Interviewer: The surface this minibinder covers on a BrnT family toxin takes in hydrophobic strands, neighbouring loops and an arginine-rich stretch leading into a helix.

The target is: MPLTFEWDANKARTNLAKHGIGFEEASTVFGDNLSLTILDPLHSEMEDRFVTIGTSHRGKLLVVVHTERGENMRIISARPARRREQKSYEEKTSEIQ

The starting binder is: QNYSKEEARQLVREYVASEGDDDLSDKLFDALRQLIPEVDDIQIAFLAALAEDDGPYAEKFLQ

Predicted starting complex, target first:
């Protein structure tokens, strides 16, 4: 079953203006076989936020904050990975390979 | 570098105010790694991303 994405349209517009990343592009990160999804490390029963770090269809490494409810994936924010985040991603993915 | 929890909370606030400045991001990453040694570097990247999105929530990890 394909992933279904949703987001707040106003947040998508401000995110594009601020970070240069549209939420349609952010959604393509979830097709990256090398993406890494991180659950809140404090692990709370009320915790529903995730971060996925992966490469978009346009070749940009992105950090996408999202929630998951059933089959829907709600994108909250998306931005290019910062230098330290990219280094951590590269180190982790090189361990897998 | 030896970060106290209060210094790390201040770094979160400065990082949010700077809207993700790269130098502050590096300092925040180092502070979180020092203060939360039970999580790996990818989990620290999660906290840094969450700090930018929800600074008050991220500060809870430092209480």
């Amino acid at each position: 079953m394909p992933l279904t994405f949703e987001w707040d349209a106003n947040k998508a517009r401000t995110n594009l203006a601020k970070h240069g990343i549209g939420f349609e592009e952010a959604s393509t990160v979830f097709g990256d076989n090398l993406s890494l999804t991180i659950l809140d490390p404090l692990h709370s029963e009320m915790e529903d936020r995730f971060v996925t770090i992966g490469t978009s269809h346009r070749g940009k490494l992105l950090v996408v904050v999202h929630t998951e409810r059933g089959e829907n994936m709600r994108i909250i924010s998306a931005r290019p990975a910062r230098r330290r985040e990219q280094k951590s991603y590269e180190e982790k993915t090189s361990e897998i390979q | 570098q030896n970060y106290s929890k209060e210094e790390a909370r201040q770094l979160v606030r400065e990082y949010v105010a700077s809207e993700g400045d790269d130098d502050l991001s590096d300092k925040l990453f180092d502070a979180l790694r020092q203060l939360i040694p039970e999580v790996d570097d990818i989990q620290i990247a999660f906290l840094a991303a969450l700090a930018e999105d929800d600074g008050p929530y991220a500060e809870k990890f430092l209480q």

How should I read the comparisons?

Designer: The structures and binding effects are all computed, and would need experiments to confirm them. Each mutant is built from and compared with the incumbent, the best design so far.

Interviewer: Binder Asp26 forms a salt bridge with target Arg84. Should I prioritize p.Asp26Gln?

Designer: No, predicted binding falls. The mutant has no reliably placed complex, but losing the negative charge beside that arginine is a plausible cause.

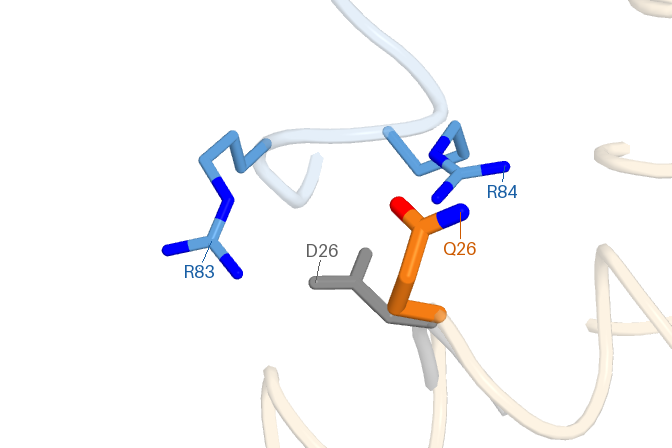
The p.Asp26Gln mutant is laid onto the earlier pose near target Arg83 and Arg84, with the old side chain gray, the new one orange and target residues blue. The close-ups each come from a single predicted structure, whose polar contacts are dashed; the discussion ignores those that don't recur across predictions.

Interviewer: Binder Asp22 grazes target Arg82 and Arg83, while Glu52 bridges to target Arg79 and Arg82. True or false: p.Asp22Glu with p.Glu52Ile binds about as well as the incumbent.

Designer: False; it is predicted to bind worse. Its placement is uncertain, and neither substitution can be blamed alone.

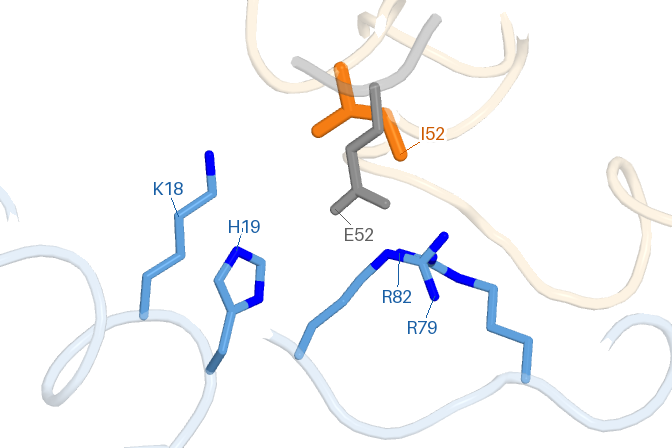
Substitution p.Glu52Ile is shown with target Lys18, His19, Arg79 and Arg82.

Interviewer: Binder Gly20 makes a backbone hydrogen bond to target Arg82, and Phe46 rests against target Ile38 through Pro41, Phe50 and Val51. How does p.Gly20Glu with p.Phe46His look?

Designer: Poor; modelled binding deteriorates, with no dependable pose. A more polar ring may suit that patch less, or the binder's loop may need glycine's flexibility.

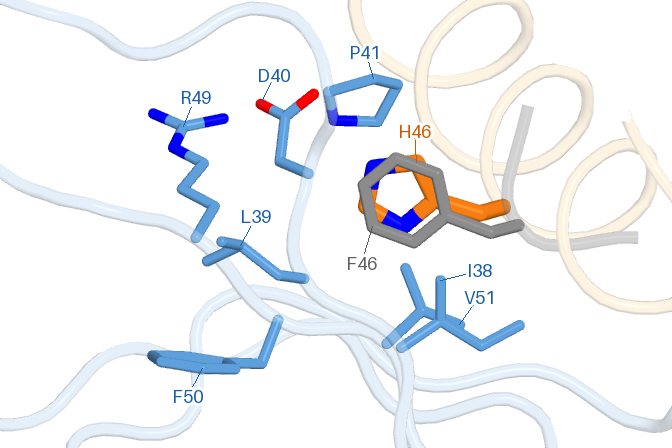
Substitution p.Phe46His is shown with target Ile38, Pro41, Phe50 and Val51.

Interviewer: Binder Ser25 skims target Arg82, and Asp53 pairs with target Arg49. Does p.Ser25Gln with p.Asp53Glu leave binding better or worse?

Designer: Better, by prediction, so both carry forward. Gln25 lies against target Arg82 and hydrogen-bonds to Glu85. Glu53 switches to a salt bridge with target Lys11 and a hydrogen bond with Ser77. Longer polar side chains probably reach more partners, though their shares cannot be separated.

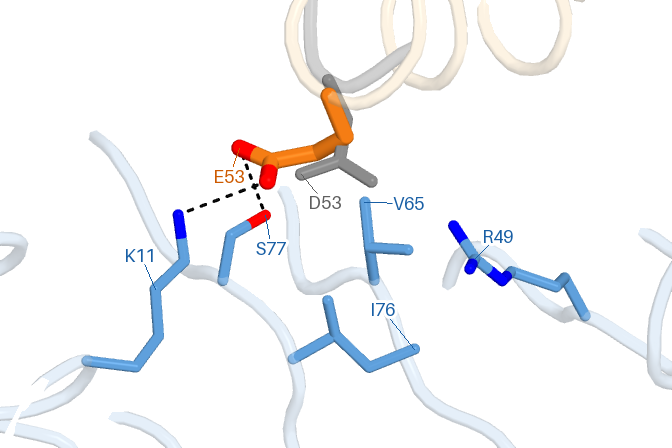
Substitution p.Asp53Glu is shown with target Lys11, Arg49 and Ser77.

Interviewer: Binder Val39 hardly reaches target Pro41, and Leu50 contacts target Arg49 and Val65. True or false: p.Val39Leu with p.Leu50Ile weakens binding.

Designer: False; predicted binding strengthens, and this becomes the incumbent. Leu39 covers target Pro41 and Leu42, while Ile50 trades target Val65 for Val51. Together they may improve the hydrophobic fit.

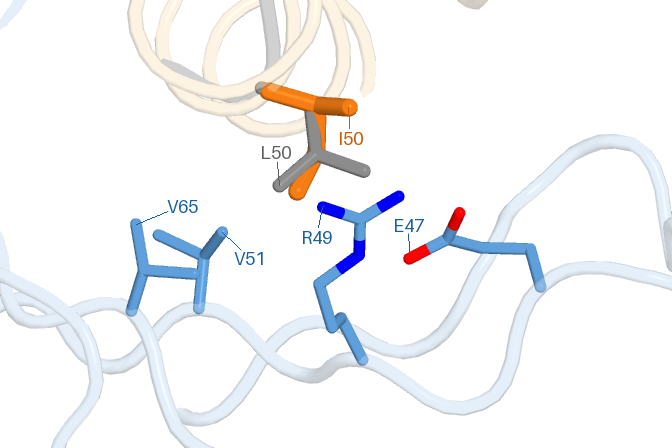
Substitution p.Leu50Ile is shown with target Arg49, Val51 and Val65.

Interviewer: Binder Glu19 touches target Lys18 and has a backbone hydrogen bond to Arg82; binder Glu52 retains its arginine bridges. Where does p.Glu19Gly with p.Glu52Ile stand?

Designer: Far behind the incumbent in predicted binding. Both new residues make only glancing contact, and binder Tyr15 loses its hydrogen bond to target Arg82. Those polar losses may contribute in this setting.

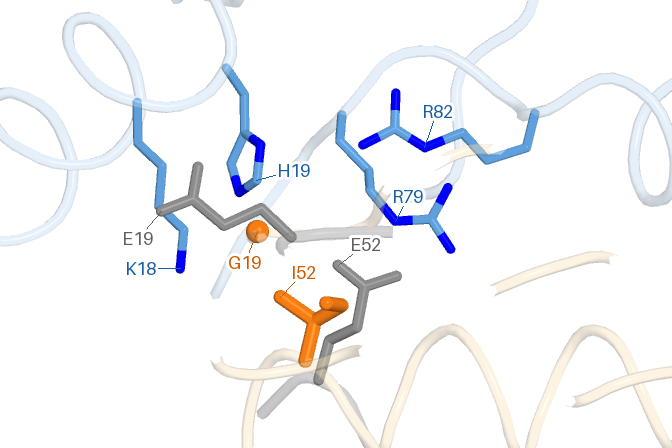
Substitutions p.Glu52Ile and p.Glu19Gly are shown with target Lys18, His19, Arg79 and Arg82.

Interviewer: Binder Ile42 nestles among target Leu36, Ile38, Ser88 and Lys92, beside the patch under binder Phe46. Should I prioritize p.Ile42Asp with p.Phe46Gln?

Designer: No, computed binding falls. Asp42 bridges to target Lys92, and Gln46 hydrogen-bonds to the backbone of target Arg49, but these apparently cannot repay the lost hydrophobic packing.

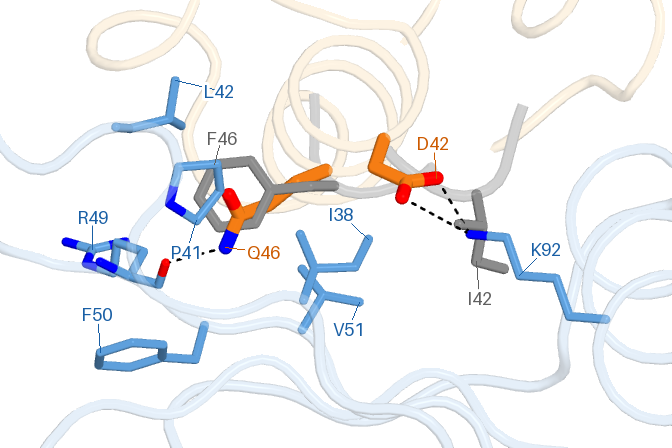
Substitutions p.Phe46Gln and p.Ile42Asp are shown with target Ile38, Arg49, Val51 and Lys92.

Interviewer: Binder Asp23 pairs with target Arg83, and Glu53 with target Lys11. Suppose I claim p.Asp23Glu with p.Glu53Arg leaves binding about equal?

Designer: False; it is predicted to be far worse. Glu23 has no lasting contact, and Arg53 puts positive charge near target Lys11. Repulsion and the lost salt bridges are likely causes.

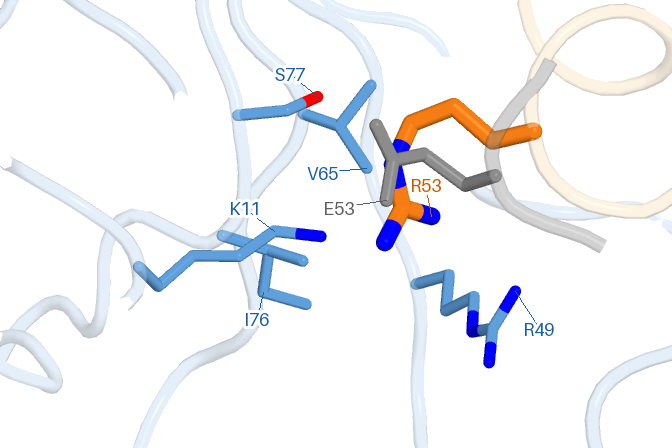
Substitution p.Glu53Arg is shown with target Lys11, Arg49 and Ser77.

Interviewer: Binder Leu47 leans on target Pro41, while Glu19 and Glu52 still engage target Arg82. How does p.Leu47Ile look combined with p.Glu19Gly and p.Glu52Ile?

Designer: Promising: predicted binding improves, and all three are kept. Gly19 and Ile52 only brush the target, and Ile47 has no stable contact. Since the other two fare badly as a pair, p.Leu47Ile makes the difference in this background, though the contacts do not explain how. The salt bridges of binder Glu52 are evidently dispensable here.

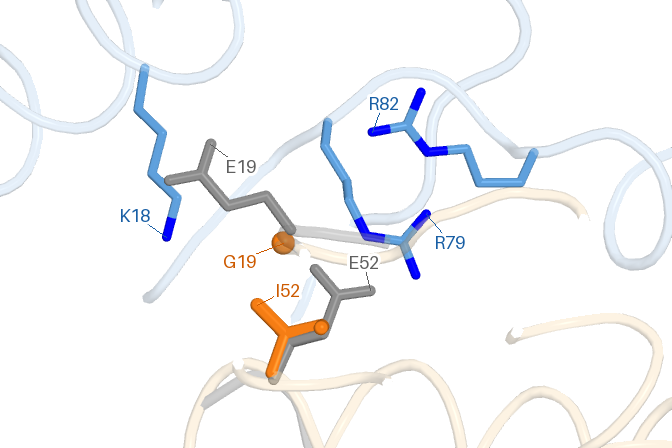
Substitutions p.Glu52Ile and p.Glu19Gly are shown with target Lys18, Arg79 and Arg82.

Interviewer: Binder Phe29 lies across target Arg84 and Glu85. True or false: p.Phe29Ile makes a weaker binder.

Designer: True, far weaker by prediction. Ile29 keeps only target Arg84, and binder Asp22 loses its bridge to target Arg83. A broad ring probably supports this stretch better than a short, branched chain.

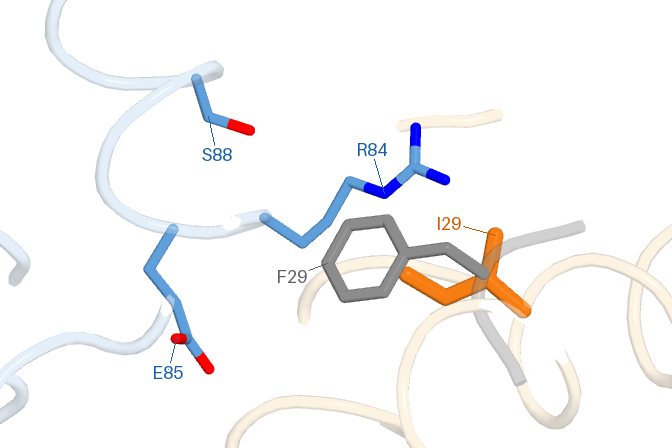
Substitution p.Phe29Ile is shown with target Arg84, Glu85 and Ser88.

Interviewer: Binder Asp26 and Phe29 hold target Arg84, and Tyr57 hydrogen-bonds to target Asp40. Is binding better or worse with p.Asp26Val, p.Phe29Ile and p.Tyr57Gln?

Designer: Far worse, as modelled. The binder shifts, Val26 and Ile29 scarcely meet the target, and Gln57 bonds to target Ser44. Releasing target Arg84 may matter, but p.Phe29Ile is already costly alone, so the others' effects are unclear.

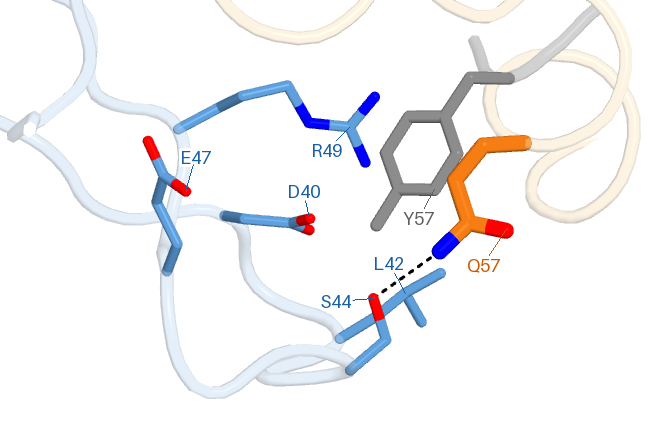
Substitution p.Tyr57Gln is shown with target Asp40, Ser44 and Glu47.

Interviewer: Binder Tyr15 now just grazes target Arg79 and Glu85, while Asp26 pairs with target Arg84. Where does p.Tyr15Trp with p.Asp26Arg stand?

Designer: Far behind in predicted binding, without a trustworthy pose. Arginine facing arginine suggests repulsion, although the bulkier tryptophan could also contribute.

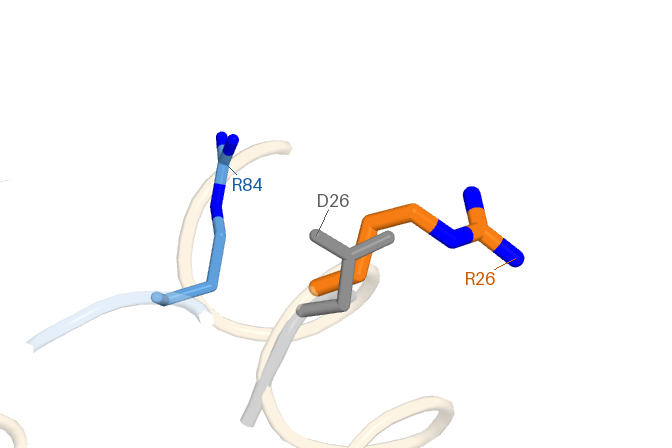
Substitution p.Asp26Arg is shown with target Arg84.

Interviewer: Binder Ile42 spans the target's strand and helix, and Ala49 touches target Val51. Is p.Ile42Met with p.Ala49Leu worth prioritizing?

Designer: No, expected binding falls sharply. Met42 retains only target Ile38, while Leu49 adds target Glu85 and a backbone hydrogen bond to Arg79. Methionine may fit less snugly, or leucine may crowd the interface.

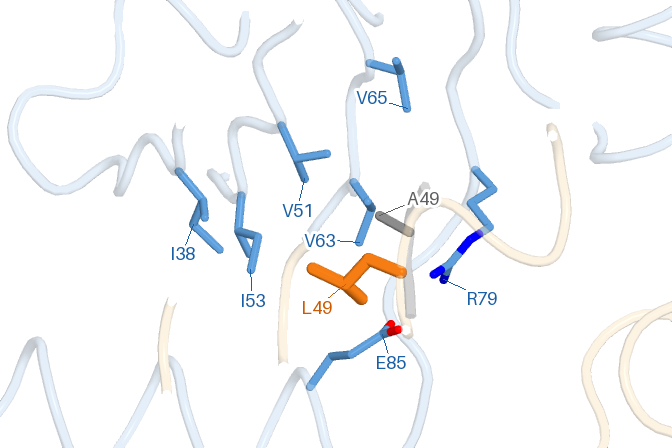
Substitution p.Ala49Leu is shown with target Val51, Arg79 and Glu85.

Interviewer: Binder Phe29 covers target Arg84 and Glu85, Phe46 fills its hydrophobic patch, and Asp54 bridges to target Arg49. True or false: a mutant with p.Phe29Tyr, p.Phe46Ala and p.Asp54Glu matches the incumbent.

Designer: False; computed binding is far worse. Glu54 preserves the bridge, but Tyr29 loses target Glu85, and Ala46 reaches only target Ile38 and Val51. Removing that ring is a likely cost, though it is not isolated.

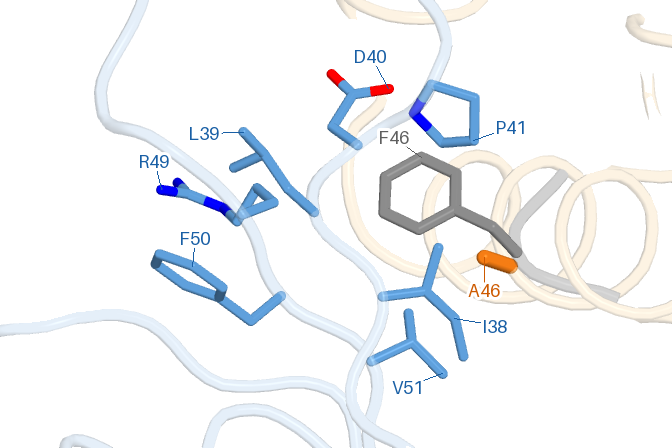
Substitution p.Phe46Ala is shown with target Ile38, Pro41, Phe50 and Val51.

Interviewer: Binder Asp41 sits near the like-charged target Glu91, and Ala49 against target Val51. How does p.Asp41Thr with p.Ala49Arg look?

Designer: Very poor; predicted binding drops steeply. Thr41 makes no persistent contact. Arg49 of the binder reaches target Ile38, Ile53, Glu85 and Ser88, while binder Gln25 loses packing. A large charged group among hydrophobic residues may cost more than its contacts return.

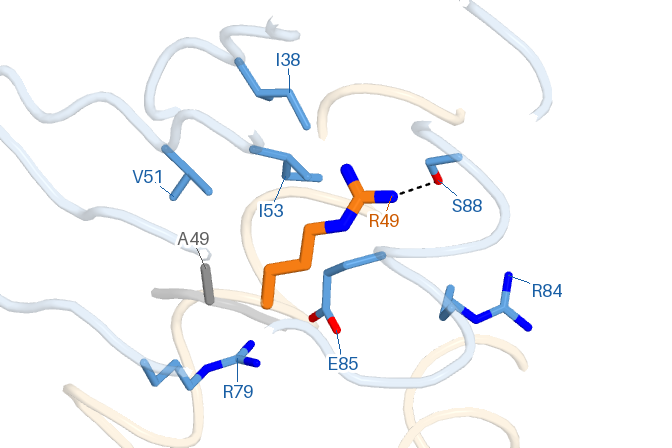
Substitution p.Ala49Arg is shown with target Ile38, Ile53, Glu85 and Ser88.

Interviewer: Binder Gly55, in the fourth helix, has no consistent target contact. Does p.Gly55Ile leave binding better or worse?

Designer: Better, by prediction, and it joins the incumbent. Ile55 also stays off the target, but binder Asp22 gains a bridge to target Arg82, and Gln25 engages target Arg84. The effect seems indirect; replacing flexible glycine may steady the helix.

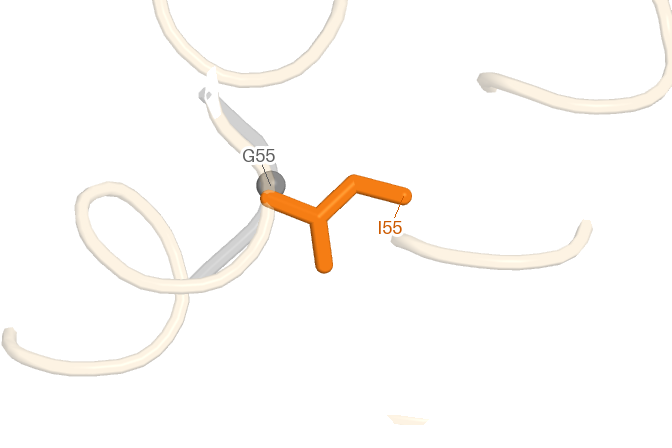
Substitution p.Gly55Ile is shown with no target residue close enough to draw.

Interviewer: Binder Asp41 now bonds to target Arg84 and Ser88, Ile42 keeps its packing, and Tyr57 contacts target Asp40 and Glu47. True or false: p.Asp41Tyr, p.Ile42Ser and p.Tyr57His together weaken binding.

Designer: True, as modelled. Tyr41 touches target Ser88 but lacks the salt bridge, Ser42 loses target Ser88 and Lys92, and His57 keeps only target Asp40. Any of these losses could be responsible.

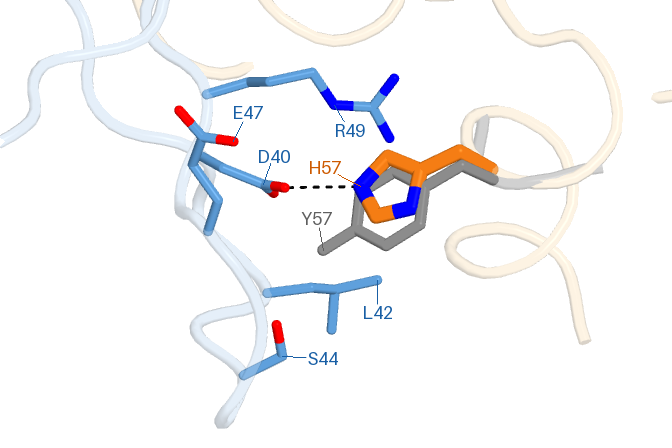
Substitution p.Tyr57His is shown with target Asp40, Ser44 and Glu47.

Interviewer: Which design comes out best overall?

Designer: The one carrying p.Glu19Gly, p.Ser25Gln, p.Val39Leu, p.Leu47Ile, p.Leu50Ile, p.Glu52Ile, p.Asp53Glu and p.Gly55Ile. It is predicted to bind far better than the start, with a confidently modelled interface.

Its sequence is: QNYSKEEARQLVREYVASGGDDDLQDKLFDALRQLIPELDDIQIAFIAAIAIEDIPYAEKFLQ

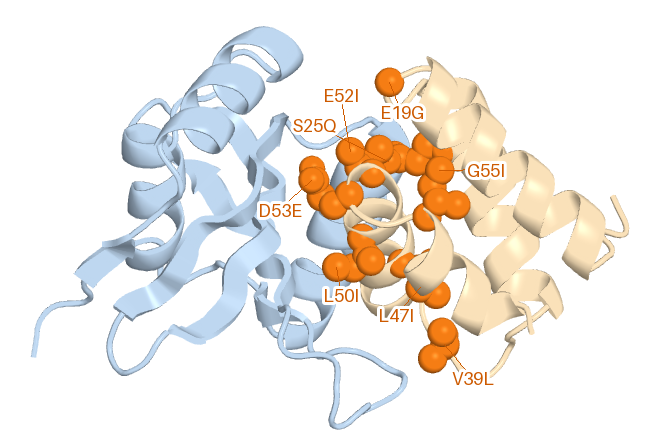
The final complex is shown with the target pale blue, the binder pale orange and side chains that differ from the start as orange spheres.

Interviewer: What does this target want from a binder?

Designer: The predictions favor an acidic face toward target Arg82, Arg83 and Arg84, supplied by binder Asp22, Asp23, Asp26, Asp30 and Asp41. Beside them, they favor binder Gln25 for hydrogen bonding and Phe29 for its flat ring.

On the target's hydrophobic strands and adjoining loop, they favor binder Ile42 and Phe46, flanked by Leu39, Ile50 and a small Ala49. At the edge, binder Glu53 pairs with target Lys11, Asp54 with target Arg49, and Tyr57 with target Asp40.

They argue against removing the charge at binder position 26 or the ring at 29. Less certainly, because those substitutions come in groups, they disfavor polar or smaller residues at 42 and 46, bulk at 49 and positive charge at 53. They also favor keeping binder Ile47 and Ile55, even though neither holds the target directly.